The target is an RNA polymerase sigma factor from Eubacteriales.

Target sequence: MKDNALIKRCQKGEKQAFDELIRLYYPYVSGFLIKTTKDEILAEDLTQDVFLKMIQNIEKFNLSGNANLGTWLITIAKNCYIDHLRRNRIYLENIDEVPIADNRSLSDDIDQKLQYEELLNAIDNLPPEQGIAIRLKYEEDLTLAEIAKRFGVQSKTIKSRIHDGKAKLRKLFKDKERQD

Starting minibinder: MSEEELRRALIIAYMIVAEDLGDPEKARRKKKQIEELNEEELRELARVFREYFGDEEKLAKAADELFEEIRRRR

Structure prediction before any mutation:
Amino acid sequence: MKDNALIKRCQKGEKQAFDELIRLYYPYVSGFLIKTTKDEILAEDLTQDVFLKMIQNIEKFNLSGNANLGTWLITIAKNCYIDHLRRNRIYLENIDEVPIADNRSLSDDIDQKLQYEELLNAIDNLPPEQGIAIRLKYEEDLTLAEIAKRFGVQSKTIKSRIHDGKAKLRKLFKDKERQD
Amino acid sequence: MSEEELRRALIIAYMIVAEDLGDPEKARRKKKQIEELNEEELRELARVFREYFGDEEKLAKAADELFEEIRRRR
């Protein structure tokens, strides 16, 4: 997968690889934080913090694990937002209700792995531009035009990326049905 | 490992299925329901997806039945 090769180059310290990875994932992290914070200035600040933390910690990212980079970045983004709320004492009553669930390991049970590992892997195995476009469309409810603007491409390019990504996901679904 | 990874994957899969069946507005309403599921309920939805892979109509029907059952528990 192209994403793994790019991550490996980042782990080796290649500056151009970091720039490329940030360009690929910036629309995804920014879109999530704008939706979550409803504050463009705060979202921009937090997005920068997310990528700084990514740079500091990419050497620890496990290429052979079940986690993908996009989900890892969103986890960092949530933690950055929670840290912001705590520093500014906003919604102190709600902070106790927001679980910091980093220590929950219940999802490591063998039954859990068998039930959803294939779904997790299907999106992770997409080319990054296809996977991010699909996530922005279906997770963040962005239009093709809004996604295209964030990538700096034409809407027809995004339509093609989503079409190709959906086709790959459907193919994996059909192969599982055979249950060999 | 992350409950969030499963939740995001299931949202995407469900919305693709609902869009293919011609009901994207219903899918957006159900997305909010998936966002509110606890970990055990997410596992139940994941089992529905695993069991009915490849048959989008059966998948959508079984998922809708699961959501109705969850609503009754609450």

Every structure and outcome here is a computed prediction, with no experiment behind it.

The first trial, lysine in place of the binder's Arg43, is predicted to preserve affinity. On helix 3, the arginine has no consistent partner, while the lysine forms a salt bridge with the target's Asp109. The new pairing brings no evident benefit, and the starting design remains the running best.

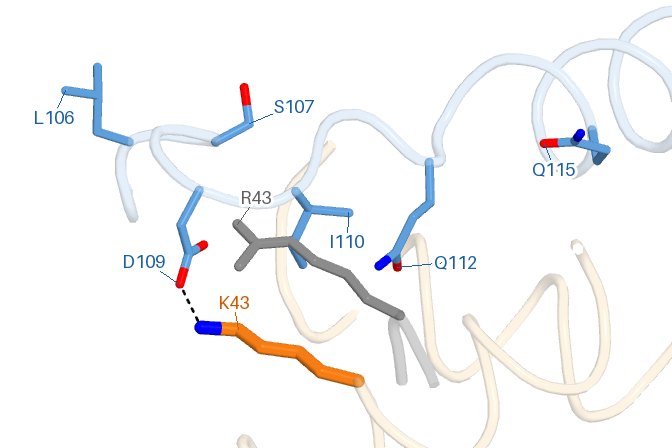
Lysine (orange) in place of the binder's Arg43 (gray), with target residues including Asp109 and Gln112 in blue. These views use one predicted model apiece and draw its polar contacts as dashes; the discussion ignores those that don't recur across predictions.

Consider histidine in place of the binder's Leu10, which is predicted to hurt binding. The leucine, on helix 1, only grazes the target's Leu119, yet with histidine the complex cannot be modelled reliably. A polar ring may sit poorly in these greasy surroundings. Leucine stays.

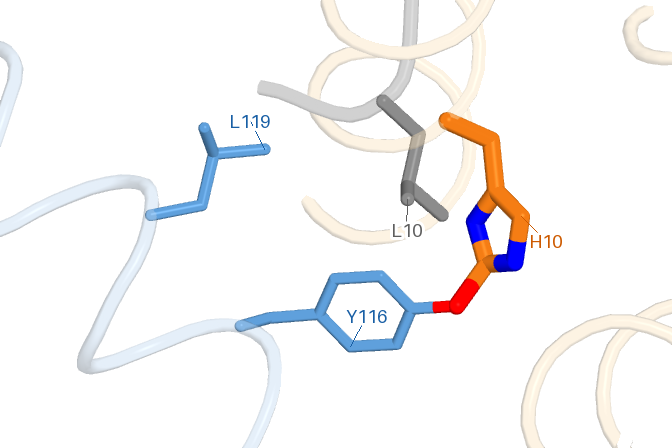
Histidine in place of the binder's Leu10, with the target's Tyr116 and Leu119.

With valine in place of the binder's Met15 and glutamate in place of its Arg50, the modelled complex is about equally stable. Valine, like methionine, rests against the target's Tyr138. Glutamate, on helix 3, keeps the contact with the target's Gln115 and adds Leu114 and Tyr116, but the binder's Ile16 loses touch with that same Tyr138. The separate effects are unknown, and neither replacement is kept.

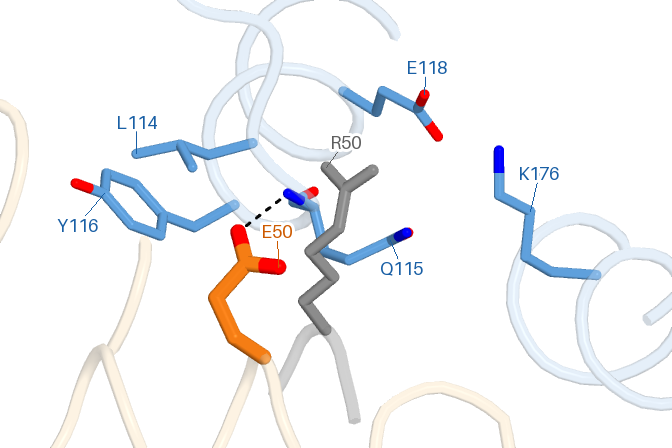
Glutamate in place of the binder's Arg50, with the target's Leu114, Gln115 and Tyr116.

Isoleucine in place of the binder's Ala13 outperforms the running best in predicted binding. From helix 1, alanine scarcely reaches the target's Phe173, whereas isoleucine nestles against both Phe173 and Leu119. The larger hydrophobic side chain probably fills space that alanine leaves open. This becomes the running best.

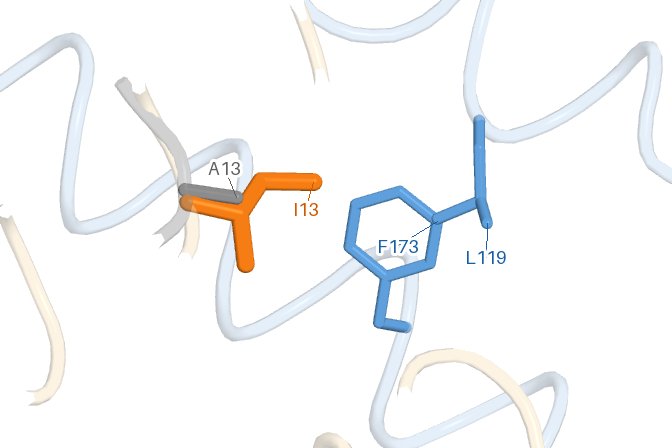
Isoleucine in place of the binder's Ala13, with the target's Leu119 and Phe173.

Isoleucine in place of the binder's Glu19 gives a binder expected to be far looser than the running best. This helix 1 glutamate forms salt bridges with the target's Lys137 and Lys166, and both leans on and hydrogen-bonds to its Tyr138. Isoleucine can offer neither charge nor a side-chain hydrogen bond, which may be why no dependable binding arrangement emerges. Glutamate stays.

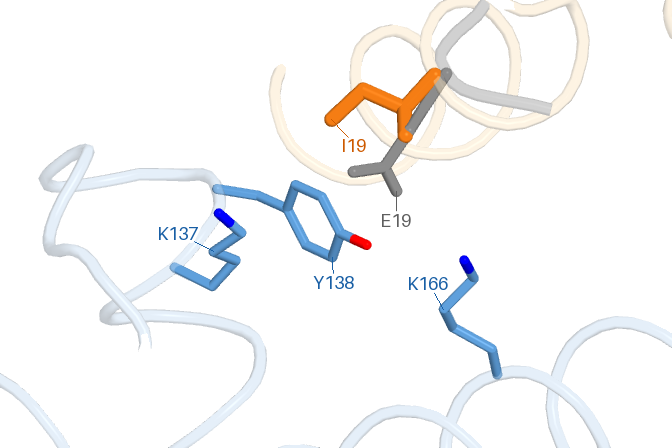
Isoleucine in place of the binder's Glu19, with the target's Lys137, Tyr138 and Lys166.

Threonine in place of the binder's Ile13 is predicted to lower affinity. It still meets the target's Phe173 but lets go of Leu119. Threonine is branched like isoleucine, so its smaller size and polar hydroxyl are the likely drawbacks. Isoleucine stays.

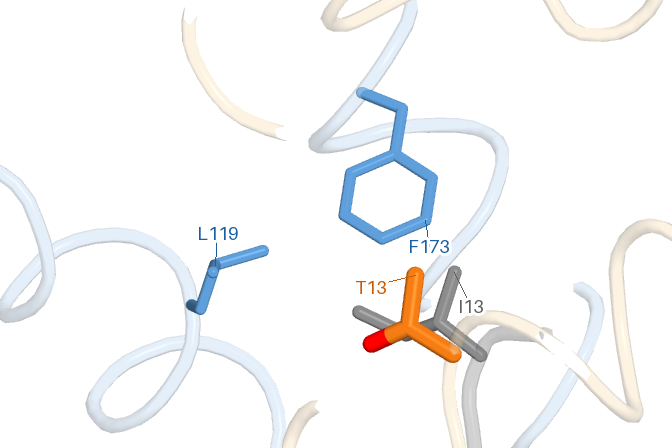
Threonine in place of the binder's Ile13, with the target's Leu119 and Phe173.

Now take leucine in place of the binder's Ile13 together with alanine in place of its Glu19. The pair is predicted to hurt binding badly, and the complex has no trustworthy structure. Losing the glutamate's links to the target's lysines and Tyr138 could be enough to explain this, so leucine cannot be judged separately. Both replacements are dropped.

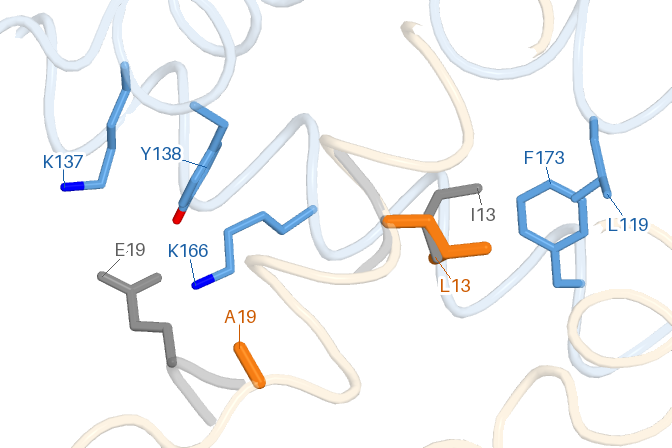
Leucine and alanine in place of the binder's Ile13 and Glu19, overlaid on the earlier design's pose, with the target's Leu119, Tyr138, Lys166 and Phe173.

With tryptophan in place of the binder's Phe53, the modelled complex is about as stable as before. In the loop after helix 3, phenylalanine lies against the target's Phe173. Tryptophan also reaches the target's Leu119, Leu172 and Lys176, and hydrogen-bonds to the Leu172 backbone. The contacts do not explain why this wider footprint brings no gain, and it is not kept.

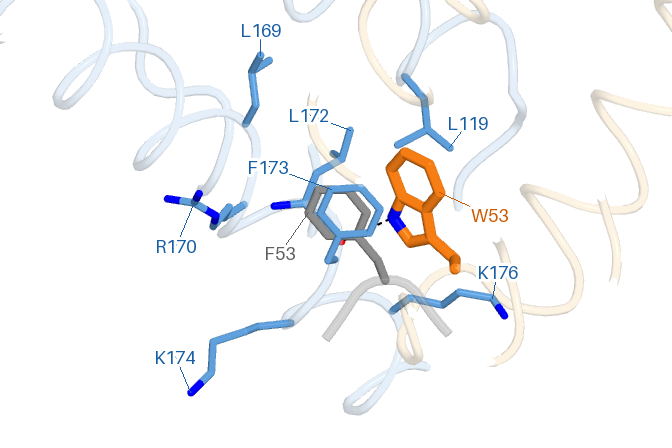
Tryptophan in place of the binder's Phe53, with the target's Leu119, Leu172, Phe173 and Lys176.

Arginine in place of the binder's Met15 surpasses the running best in predicted binding. It keeps methionine's contact with the target's Tyr138, adding a hydrogen bond to that residue's backbone and a salt bridge with the target's Asp141. Its long stem and charged tip seem to suit an aromatic ring with an acid nearby. The binder's Phe49 also gains contact with the target's Leu119 and Phe173. This is the new running best.

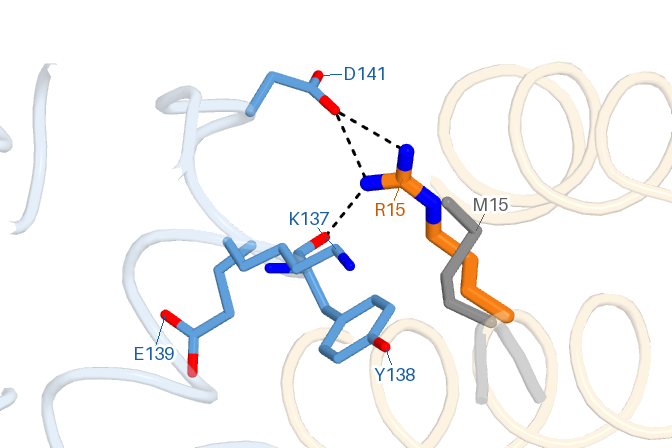
Arginine in place of the binder's Met15, with the target's Tyr138 and Asp141.

Aspartate in place of the binder's Lys31, with asparagine in place of its Arg43, gives a binder expected to be looser. From helix 2, the lysine hydrogen-bonds to the backbone of the target's Glu139 and pairs with its Asp141. Aspartate holds neither link and brings negative charge toward an acidic patch. Position 43 only brushes the target with either side chain, so losing the lysine is the likelier cause, though it is not tested alone. Neither replacement is kept.

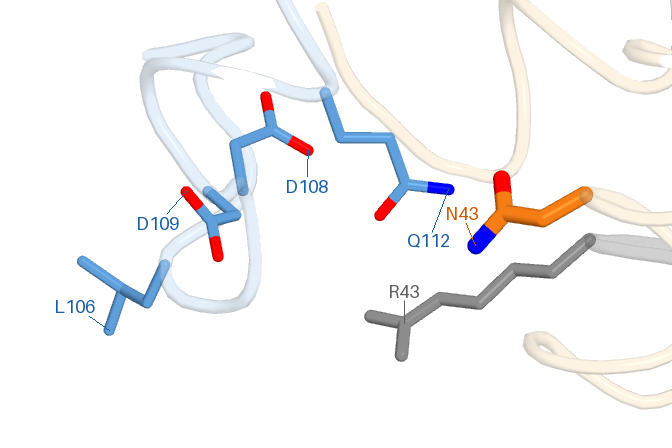
Asparagine in place of the binder's Arg43, with the target's Leu106, Asp109 and Gln112.

Glutamine in place of the binder's Glu5, with lysine in place of its Phe53, is predicted to enhance affinity. Position 5, on helix 1, leaves the target's Thr71 and just skims Leu120. Position 53 gives up the target's Phe173 and Lys176 for a salt bridge with Glu118. The binder shifts, bringing its Ile16 and Val17 against the target's Phe173 and its Ile12 against Ile134. Neither replacement can take the credit alone, and both enter the running best.

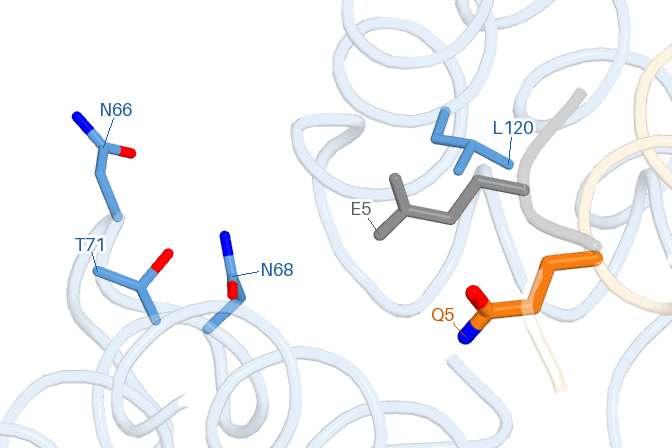
Glutamine in place of the binder's Glu5, with the target's Thr71 and Leu120.

Consider tyrosine in place of the binder's Arg15, which is predicted to hurt binding severely. It still touches the target's Tyr138, but the backbone hydrogen bond and the salt bridge with the target's Asp141 vanish. The binder's Gly54 and Glu56 also lose backbone hydrogen bonds. Methionine and valine touch that ring too, so arginine's advantage probably lies in its charged tip. Arginine stays.

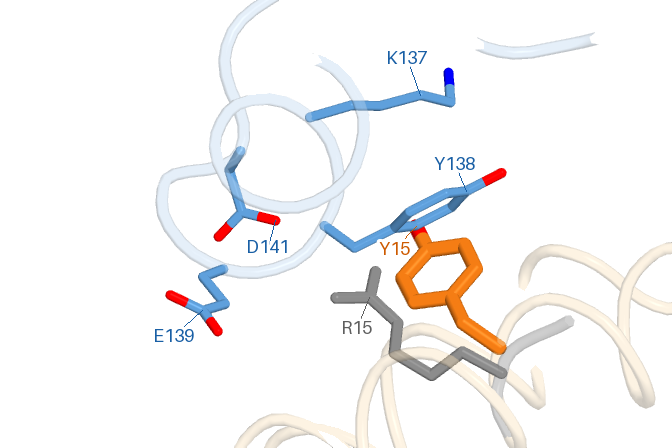
Tyrosine in place of the binder's Arg15, with the target's Tyr138 and Asp141.

Following a return to alanine in place of the binder's Ile13, the modelled complex is less stable. Alanine now touches the target's Leu119 and Phe173, just as isoleucine does. The partners are the same, but a methyl group presumably buries less of their surface. Isoleucine stays.

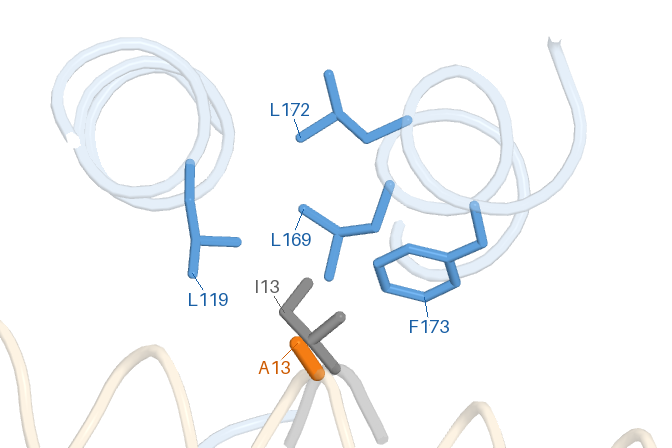
Alanine in place of the binder's Ile13, with the target's Leu119 and Phe173.

Aspartate in place of the binder's Glu19 falls far short of the running best in predicted binding. It keeps the charge and the hydrogen bond to the target's Tyr138, but loses the salt bridge with Lys166, which pairs with the binder's Asp20 instead. The binder's Ile12, Ile16 and Val17 also lose hydrophobic contacts. Length appears to matter here as well as charge, and glutamate stays.

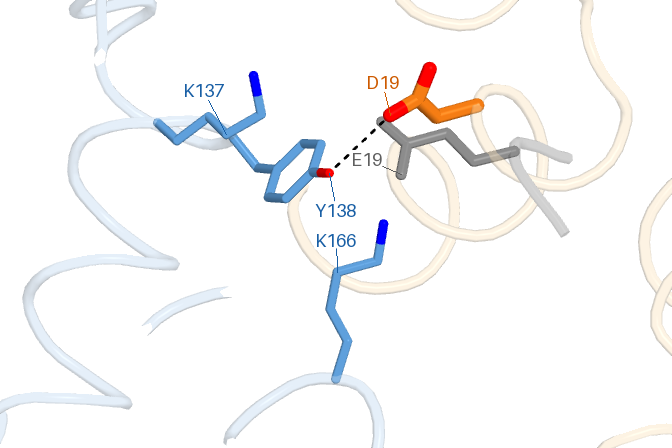
Aspartate in place of the binder's Glu19, with the target's Lys137, Tyr138 and Lys166.

Asparagine in place of the binder's Leu10 gives a binder expected to be much looser. Leucine by now sits against the target's Leu119, while asparagine finds no lasting partner. The binder shifts, and its Ile16 and Val17 leave the target's Phe173. As with histidine, a polar side chain seems unable to support this hydrophobic cluster. Leucine stays.

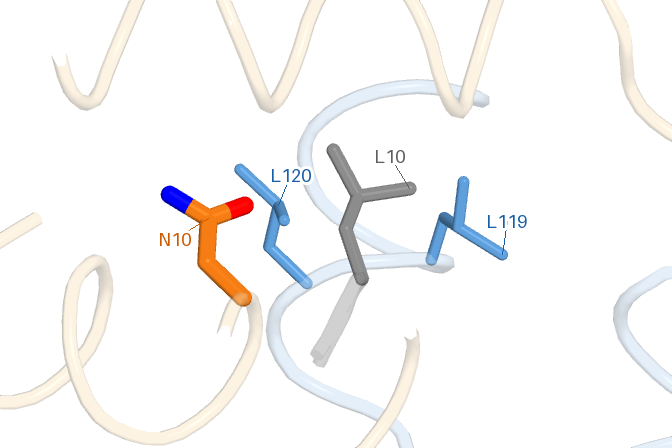
Asparagine in place of the binder's Leu10, with the target's Leu119 and Leu120.

Glycine in place of the binder's Glu56 is predicted to lower affinity. On helix 4, the glutamate lies against the target's Phe173 and Lys174 and forms a salt bridge with the lysine. Glycine keeps only the backbone hydrogen bond to Phe173, suggesting that the side chain contributes, though glycine may also loosen the helix. Glutamate stays.

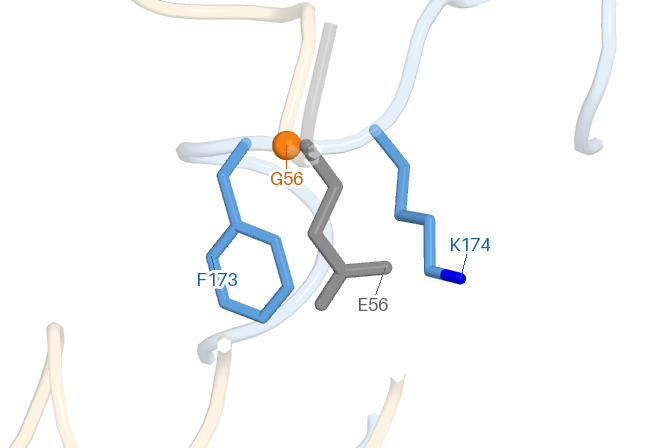
Glycine in place of the binder's Glu56, with the target's Phe173 and Lys174.

Now take threonine in place of the binder's Ile16, which is predicted to hurt binding. From helix 1, isoleucine spans the target's Tyr138, Lys166 and Phe173, but threonine retains only Lys166. The binder shifts, and its Glu56 loses the backbone hydrogen bond to the target's Phe173. A smaller, polar side chain probably cannot bridge the aromatic rings. Isoleucine stays.

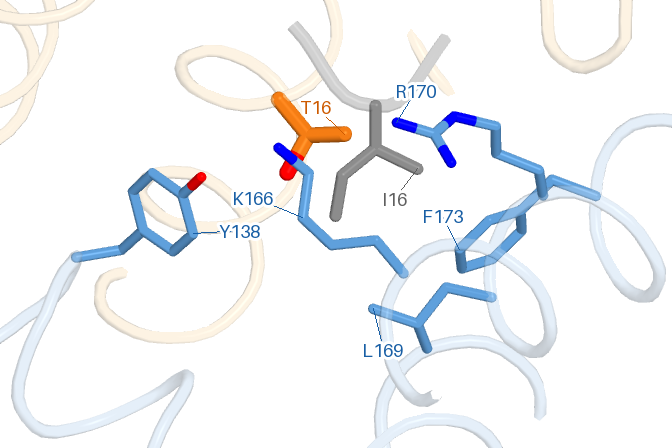
Threonine in place of the binder's Ile16, with the target's Tyr138, Lys166 and Phe173.

The best design overall carries glutamine in place of Glu5, isoleucine in place of Ala13, arginine in place of Met15 and lysine in place of Phe53. Its interface is modelled with confidence, and its predicted binding is far better than that of the starting design.

Final sequence: MSEEQLRRALIIIYRIVAEDLGDPEKARRKKKQIEELNEEELRELARVFREYKGDEEKLAKAADELFEEIRRRR

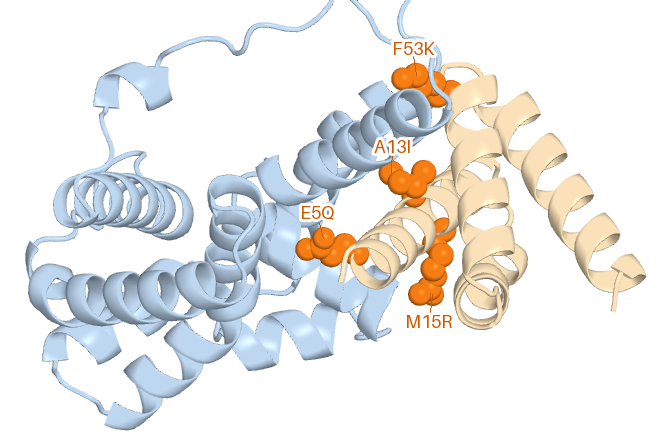
The whole final complex, with the target pale blue, the binder pale orange and the side chains that differ from the start as orange spheres.

Against this target, the predictions favor an interface carried mainly by the binder's helix 1, with leucine at position 10 and isoleucine at 13 and 16 covering the target's Leu119, Phe173 and Tyr138. Around that hydrophobic center, they favor long, charged binder side chains: Arg15 and probably Lys31 toward the target's Asp141, Glu19 toward its Tyr138 and Lys166, and Glu56 toward its Lys174. The binder's Gln5 and Lys53 are supported only as a pair.

The predictions disfavor polar or undersized side chains at binder positions 10, 13 and 16, a shortened or uncharged residue at 19, tyrosine at 15 and glycine at 56. Extra contacts alone, as with lysine at 43 or tryptophan at 53, do not guarantee better predicted binding.